The surface this nanobody covers is mostly loop, with a little helix and strand at its edges. It offers leucines, prolines and other greasy side chains, along with a few polar ones, and it belongs to the molybdopterin synthase sulfur carrier subunit from Opitutae.

The target: MSRPIHVRFFAILREQAGVSTLTLDTVSPDAATLYAELQGRCPGLTFPVALLKVSRNEAYVDLTTPLAAGDRVVFIPPVAGG

The starting nanobody: QVQLVESGGGLVQAGGSLRLSCAASGFTFSDAIMNWFRRAPGKEREFVAAISPDGDTTFYTDSVQGRFTISRDHAKNTVSLQMNSLRPEDTAVYYCAAYVPRGGKVYYYWGQGTRVTVSA

This is the structural model for those sequences.
């Protein structure tokens, strides 16, 4: 079932995607599939998913963890901060 | 305790090569995404390269693409950065960094850095 998912991008992902946040209605079952869908929408989003961590609702999860309506998903690339 | 210890920095002439190494301990190395960053004098730290836990996926910043190679050695728990065709603008302190899973959370750790100086 299609349901809203809230996405946030940081650092190189924000630069590549051209936005820091977006909400989309999607049937993607997990973060890995969602990222591939986002790459289709944002051709500049070339950073490989294998180099990311993902959080769902402020908890780190595997890329295959199921997503539910209203989830807040953050894709986390290598960051310079500290 | 998680430790990341860089080595292999030094002085090299432009066009030369250096190989940096990062020894990792205190976590399951095969689970970690490993990264190199660098900080040039007067600048902010910038991303250089990353390698996936299985070693199959790599990514490089544009300015080093084709010149630098990140690799990892599962048996030695090390990540390396082979730097070829070095330029003066590659002069920086190079840092190893890792996303480390611990207790159901993921932490980001940094090494102390190793200095690379590329003379004209």
């Amino acid at each position: 079932m299609s349901r809203p998912i809230h996405v946030r991008f940081f650092a190189i992902l924000r630069e590549q995607a051209g936005v820091s946040t977006l909400t989309l209605d999607t049937v993607s079952p997990d973060a890995a599939t969602l990222y591939a869908e986002l790459q289709g929408r944002c051709p500049g989003l070339t950073f490989p998913v294998a180099l990311l961590k993902v959080s769902r609702n402020e908890a780190y999860v595997d890329l295959t963890t199921p997503l539910a309506a209203g989830d807040r998903v953050v894709f986390i690339p290598p960051v310079a901060g500290g | 305790q998680v430790q990341l210890v860089e080595s292999g920095g030094g002085l090299v002439q432009a066009g030369g090569s250096l190989r940096l190494s990062c020894a990792a301990s205190g976590f399951t190395f095969s689970d970690a995404i490993m990264n190199w960053f660098r900080r040039a004098p007067g600048k902010e730290r910038e991303f250089v390269a990353a390698i996936s836990p299985d070693g199959d996926t790599t990514f490089y910043t544009d300015s080093v693409q084709g010149r630098f190679t990140i690799s990892r050695d599962h048996a030695k728990n090390t990540v390396s950065l082979q730097m070829n065709s070095l330029r003066p603008e590659d002069t920086a302190v190079y840092y190893c960094a890792a996303y480390v899973p611990r207790g159901g959370k993921v932490y980001y750790y940094w090494g102390q850095g190793t200095r690379v100086t590329v003379s004209a």

All the structures and binding effects here are computed, not observed. Residues are numbered sequentially along each chain, without an antibody numbering scheme.

At the start, the binder's Ile33 in CDR1 and its CDR2 loop gather around target Leu51. CDR3 reaches target Lys53 and Tyr60, while framework aromatics meet the target's tail from Pro78 to Ala80. Each step makes one or two swaps in the working design, the best version so far, and is judged against it.

Step 1 pairs A50L with F59E. Assuming the binder acquires both, the complex is predicted to be far less stable. Binder Ala50 rests on target Leu51, and Phe59 on target Ile12, Phe47, Pro48 and Leu51. The variant has no reliable docking position, perhaps because leucine crowds this greasy patch or glutamate brings a charge into it.

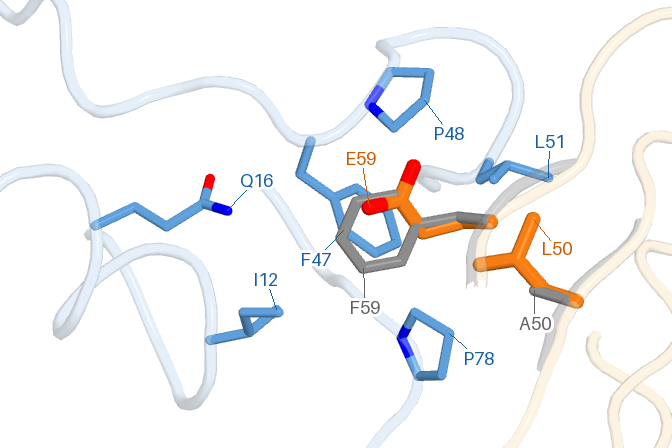
F59E and A50L overlaid on the earlier pose, with old side chains gray, new ones orange, and target residues, including Ile12, Phe47 and Leu51, blue. Throughout, dashed lines are the polar contacts of just the one model drawn; some don't hold up in repeat predictions, and the text doesn't count them.

Step 2 is Y108D, and this variant probably binds far worse, going by the prediction. Binder Tyr108 leans on target Val79, whereas aspartate forms a salt bridge with target Lys53. The binder shifts, separating its Asn35 from target Pro78 and its Tyr99 from target Pro77. The new charge pair seems not to repay that disruption.

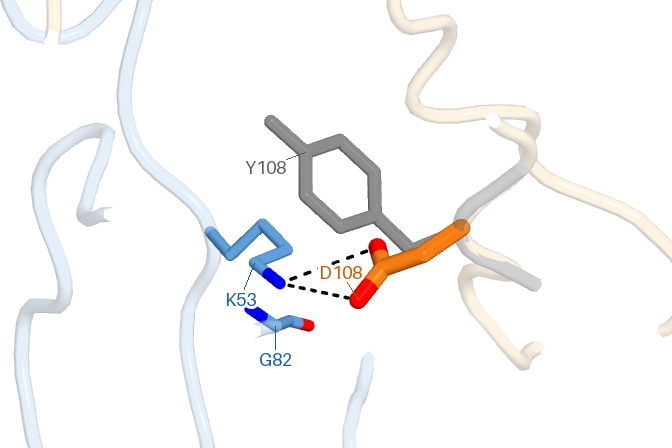
Y108D near target Lys53 and Gly82, with the old binder overlaid on the new pose.

In step 3, the Y99L form is predicted to grip the target more tightly. Tyrosine lies against target Lys53, Pro77 and Pro78 and hydrogen-bonds to the Pro77 backbone. Leucine gives up that bond, keeps Lys53 and reaches target Ile76.

Elsewhere, the backbone of binder Asp31 gains a hydrogen bond to target Lys53, and binder Pro101 settles against target Lys53 and Tyr60. A more compact greasy side chain may let the surrounding loops close in. Y99L joins the working design.

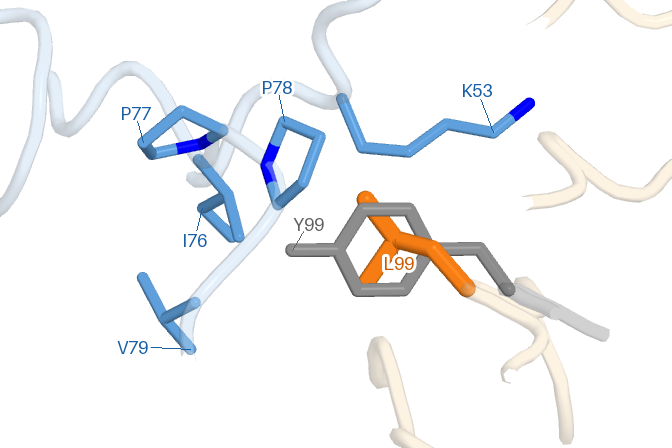
Y99L beside target Lys53, Ile76, Pro77 and Pro78.

Step 4 tries V106T, which I expect to weaken binding greatly. In CDR3, Val106 nestles against target Lys53, Tyr60 and Ile76. Threonine has nearly the same shape, yet yields no dependable pose. Trading a methyl for a hydroxyl may be costly in such a sheltered spot.

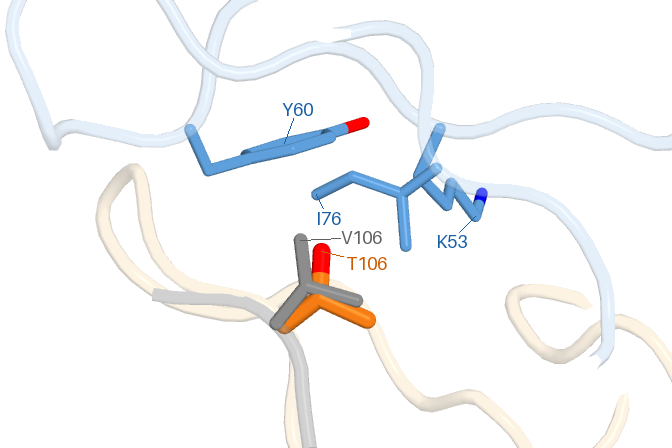
V106T overlaid on the earlier pose, with target Lys53, Tyr60 and Ile76.

Step 5 combines T57D and F59L. With these, the modelled complex is much less stable. Binder Thr57 covers target Pro48, Ala50 and Leu51, next to the patch under binder Phe59. The variant cannot be placed with confidence, and either the added charge or the missing ring could be responsible.

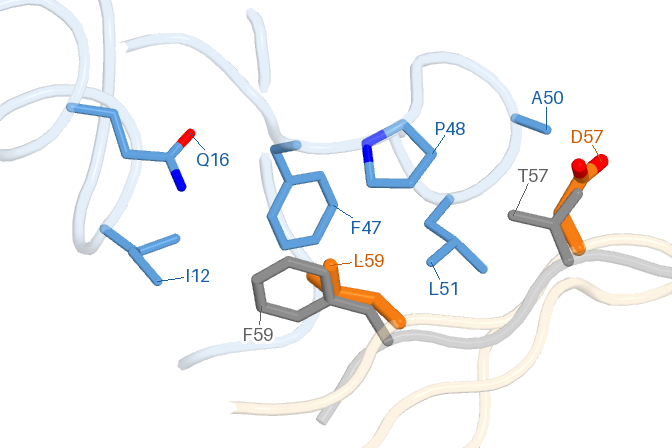
T57D and F59L near target Ile12, Pro48, Ala50 and Leu51.

Step 6 gives the D31Q variant, predicted to bind about equally well. Both residues at this CDR1 position hydrogen-bond to target Lys53 through their backbone, which likely explains why the side chain matters little. The working design keeps Asp31.

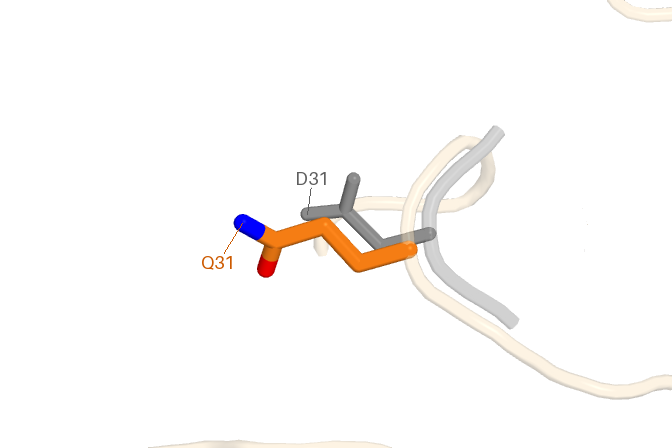
D31Q, with no target residue near enough to draw.

Step 7 brings F59Y and Y108S, and this form is computed to hold the target more tightly. Binder Tyr59 keeps the ring's contacts with target Ile12, Phe47, Pro48 and Leu51 and adds a hydrogen bond to target Gln16.

Binder Tyr108 had been bonding to the target's Pro77 backbone and touching Pro78 and Val79. Serine only grazes Val79, while binder Leu99 picks up target Pro77. The bond to Gln16 is an appealing explanation, but neither swap is tested alone. Both are carried forward.

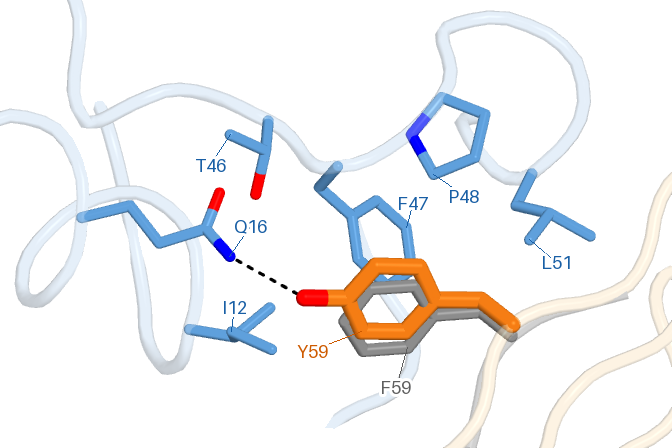
F59Y among target Ile12, Gln16, Phe47, Pro48 and Leu51.

Step 8 makes T57Y and L99K, and my expectation is much weaker binding. No trustworthy pose emerges. Tyrosine may be too large for binder Thr57's place over target Pro48, Ala50 and Leu51. Lysine, meanwhile, would put a positive charge beside target Lys53, where leucine supplies greasy contact.

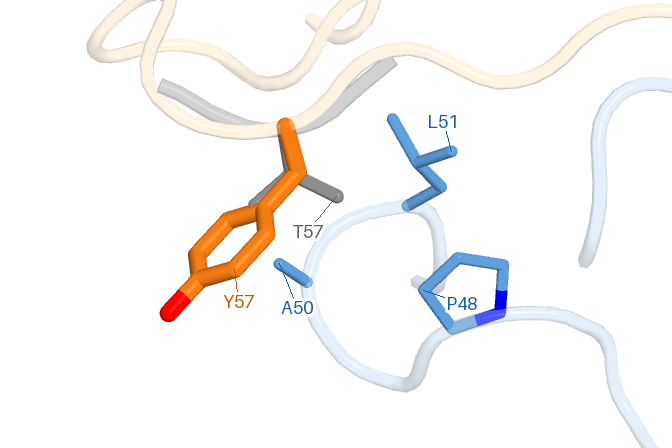
T57Y overlaid on the earlier pose, with target Pro48, Ala50 and Leu51.

Step 9 introduces I33Y and P53W. If the binder takes both, the predicted complex is far less stable. Binder Ile33 sits on target Leu51, Leu52 and Lys53, while binder Pro53 skims target Ala50 and Lys53. The large rings may not fit, though the variant's placement is too uncertain to tell.

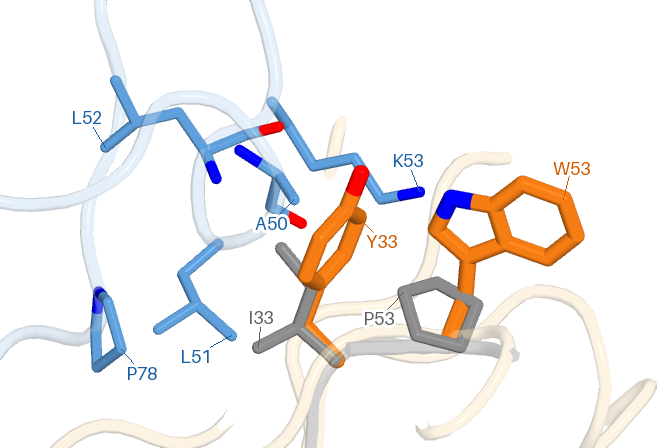
I33Y and P53W overlaid on the earlier pose, with target Ala50 through Lys53.

In step 10, the S52W and P101L variant is predicted to bind far worse. Binder Ser52 meets target Ala50, and binder Pro101 meets target Lys53 and Tyr60. With no convincing pose to inspect, crowding by tryptophan and a looser CDR3 without its proline both remain plausible.

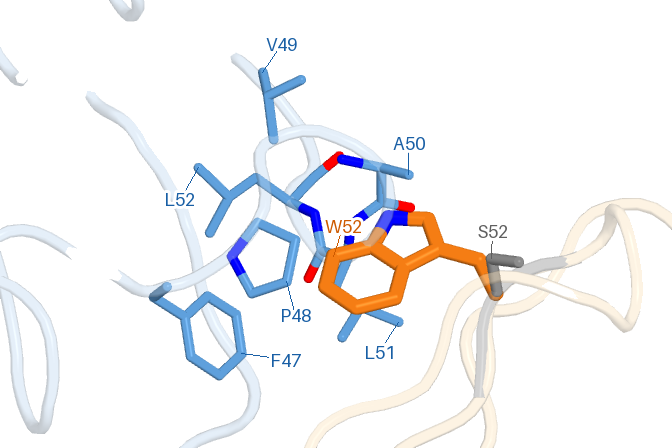
S52W overlaid on the earlier pose, with target Phe47 through Leu52.

Step 11 is the reversal L99Y, a form expected to grip much less tightly. It removes the leucine touching target Lys53, Ile76 and Pro77, and no clear binding position remains. The starting design accommodates this same tyrosine, so its effect apparently depends on the swaps since made at binder positions 59 and 108.

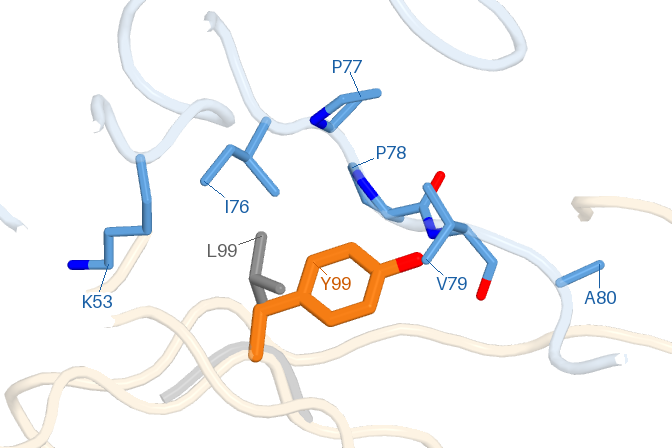
L99Y overlaid on the earlier pose, with target Lys53 and Ile76 through Ala80.

Step 12 puts P101E and V106D into CDR3, and my prediction is that binding weakens sharply. Glu101 loses proline's contact with target Tyr60 and only brushes Lys53. Asp106 keeps those target residues but loses Ile76. Binder Asp31 and Ile33 also let go of target Lys53, so acids near this lysine seem a poor substitute for close packing.

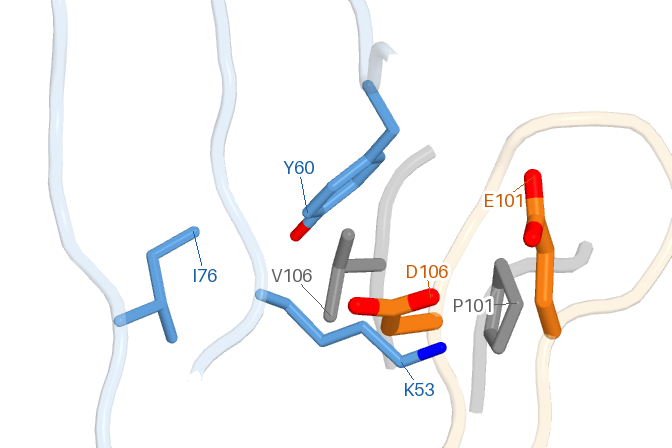
P101E and V106D beside target Lys53, Tyr60 and Ile76.

Step 13 tests V106Y. Assuming this swap, the computed complex is much less stable. Tyrosine retains valine's contacts with target Lys53 and Tyr60 but misses Ile76. Binder Asp31, Ile33 and Ser52 each lose contact with part of the target too, suggesting that the larger ring nudges other loops away.

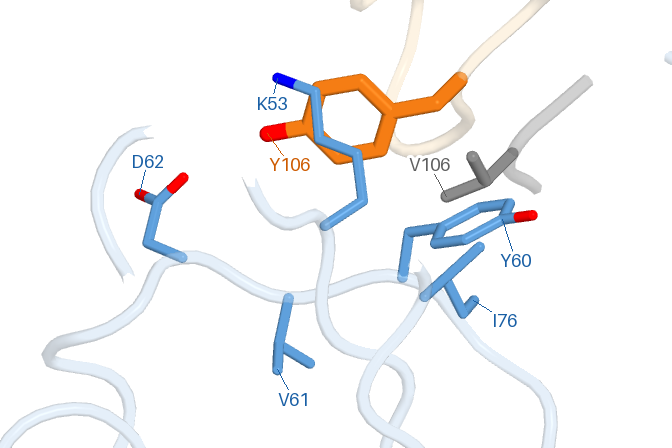
V106Y with target Lys53, Tyr60, Asp62 and Ile76.

In step 14, the I51V variant probably binds about equally, as modelled. Isoleucine and valine at this CDR2 position both just graze target Leu51, so trimming a carbon changes little at the interface. The working design keeps Ile51.

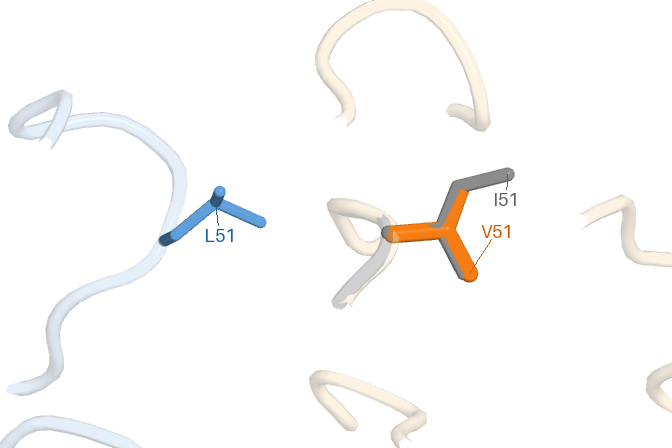
I51V next to target Leu51.

Step 15 gives the L99S form, with a far looser predicted grip. Serine loses leucine's contacts with target Ile76 and Pro77 and scarcely reaches Lys53. Binder Asp31 and Pro101 come off that lysine, and binder Ser52 leaves target Ala50. A small polar residue likely leaves this space underfilled.

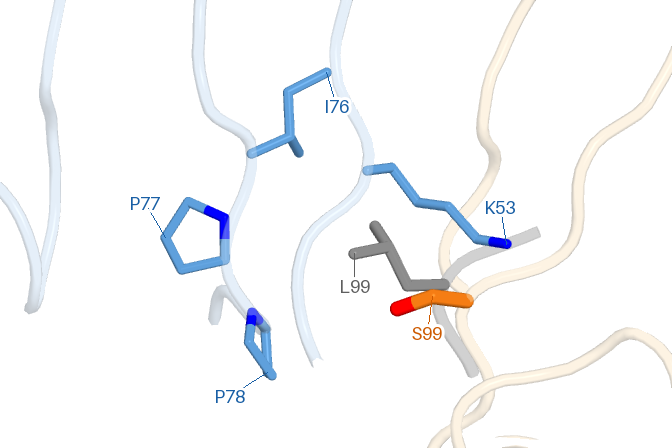
L99S beside target Lys53, Ile76, Pro77 and Pro78.

Step 16 is T58L, and I expect it to weaken binding a great deal. In CDR2, Thr58 makes only glancing contact with target Leu51, yet the variant finds no reliable pose. The contacts do not explain this result.

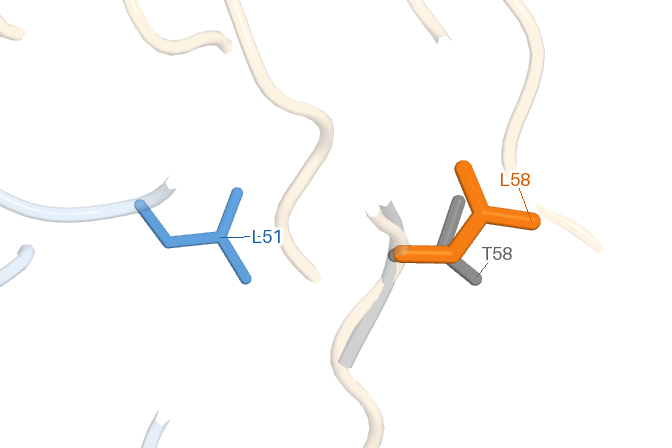
T58L overlaid on the earlier pose, with target Leu51.

Step 17 couples T57S with Y59F. Given both, the complex is predicted to be far less stable. Binder Ser57 loses target Pro48 and hardly reaches Ala50 and Leu51, while binder Phe59 loses target Ile12 and the bond to Gln16. Only a methyl and a hydroxyl are gone, and their effects cannot be separated here.

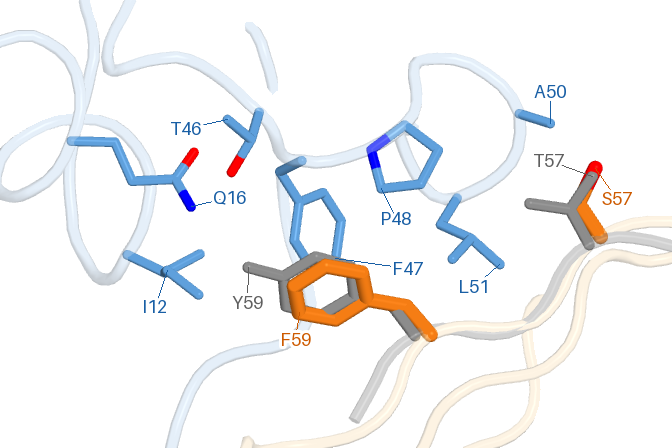
T57S and Y59F near target Ile12, Gln16, Pro48 and Leu51.

In step 18, the P53D and L99F variant is expected to bind much worse. Binder Asp53 loses proline's light touch on the target. Phe99 lies against target Pro77 and Pro78, abandoning Lys53 and Ile76. Binder Lys105 also loses its bond to the target's Glu58 backbone, and binder Trp110 leaves target Gly81. The ring may fit poorly, though the aspartate could share the blame.

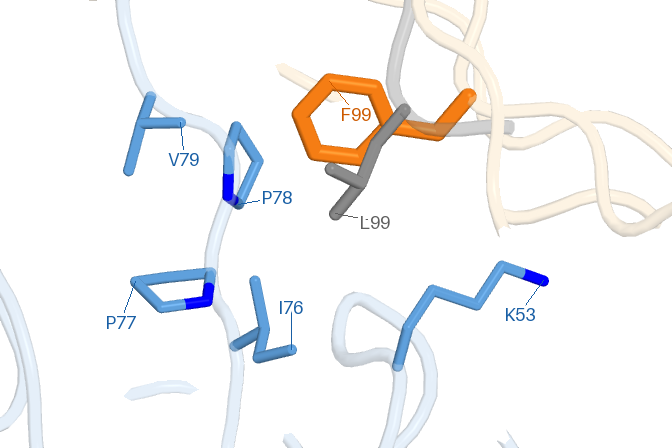
L99F with target Lys53 and Ile76 through Val79.

Step 19 makes the N35D form, computed to grip far less tightly. In CDR1, Asn35 rests against target Pro78. Aspartate is about the same size but gives no credible pose, possibly because it would bury a charge against a proline that cannot balance it.

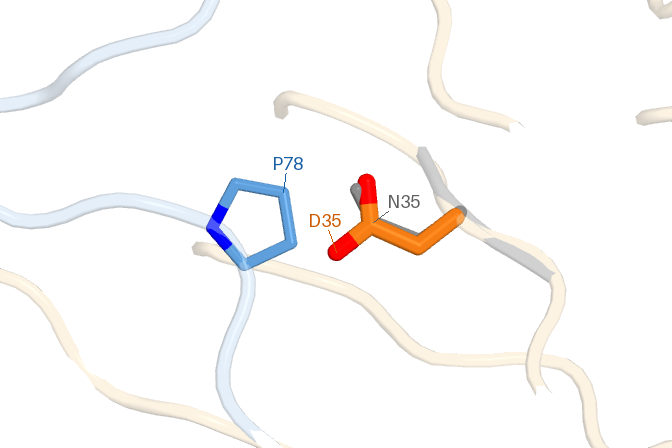
N35D overlaid on the earlier pose, with target Pro78.

The best design overall is the one from step 7. It carries F59Y, Y99L and Y108S, and is predicted to bind far better than the start, with a confidently modelled interface.

Its sequence: QVQLVESGGGLVQAGGSLRLSCAASGFTFSDAIMNWFRRAPGKEREFVAAISPDGDTTYYTDSVQGRFTISRDHAKNTVSLQMNSLRPEDTAVYYCAALVPRGGKVYSYWGQGTRVTVSA

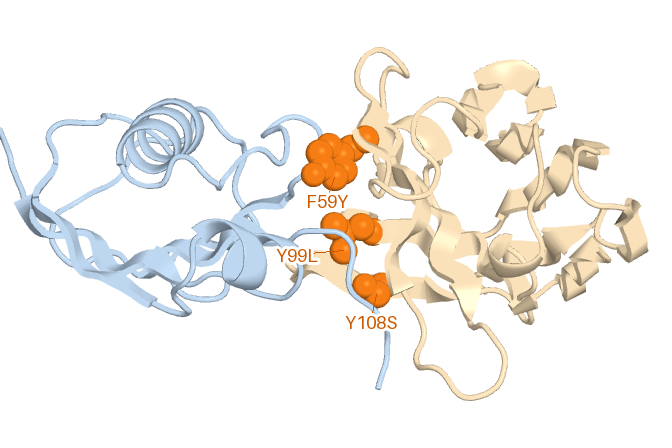
The whole final complex, with the target pale blue, the binder pale orange, and side chains that differ from the start as orange spheres.

So what does this target want? Over its Ile12, Phe47, Pro48 and Leu51, the predictions favor an aromatic ring at binder position 59, preferably a tyrosine that can also reach target Gln16. Threonine at 57 and small residues at 50 and 52 complete that side of the binder, though this evidence comes from paired swaps.

Around target Lys53, Tyr60 and Ile76, they favor compact, nonpolar side chains: Leu99 and Val106 on the binder, supported by Ile33 and Pro101. The lysine seems best met by packing along its side chain and offering a backbone hydrogen bond. Along the target's tail, the best design keeps a neutral Asn35 and its framework aromatics Phe37, Phe47 and Trp110.

The predictions discourage new charges at these contacts, even acids that could pair with target Lys53. They also discourage replacing binder Leu99 or Val106 with either rings or polar side chains. Judge any new contact together with the ones it displaces elsewhere.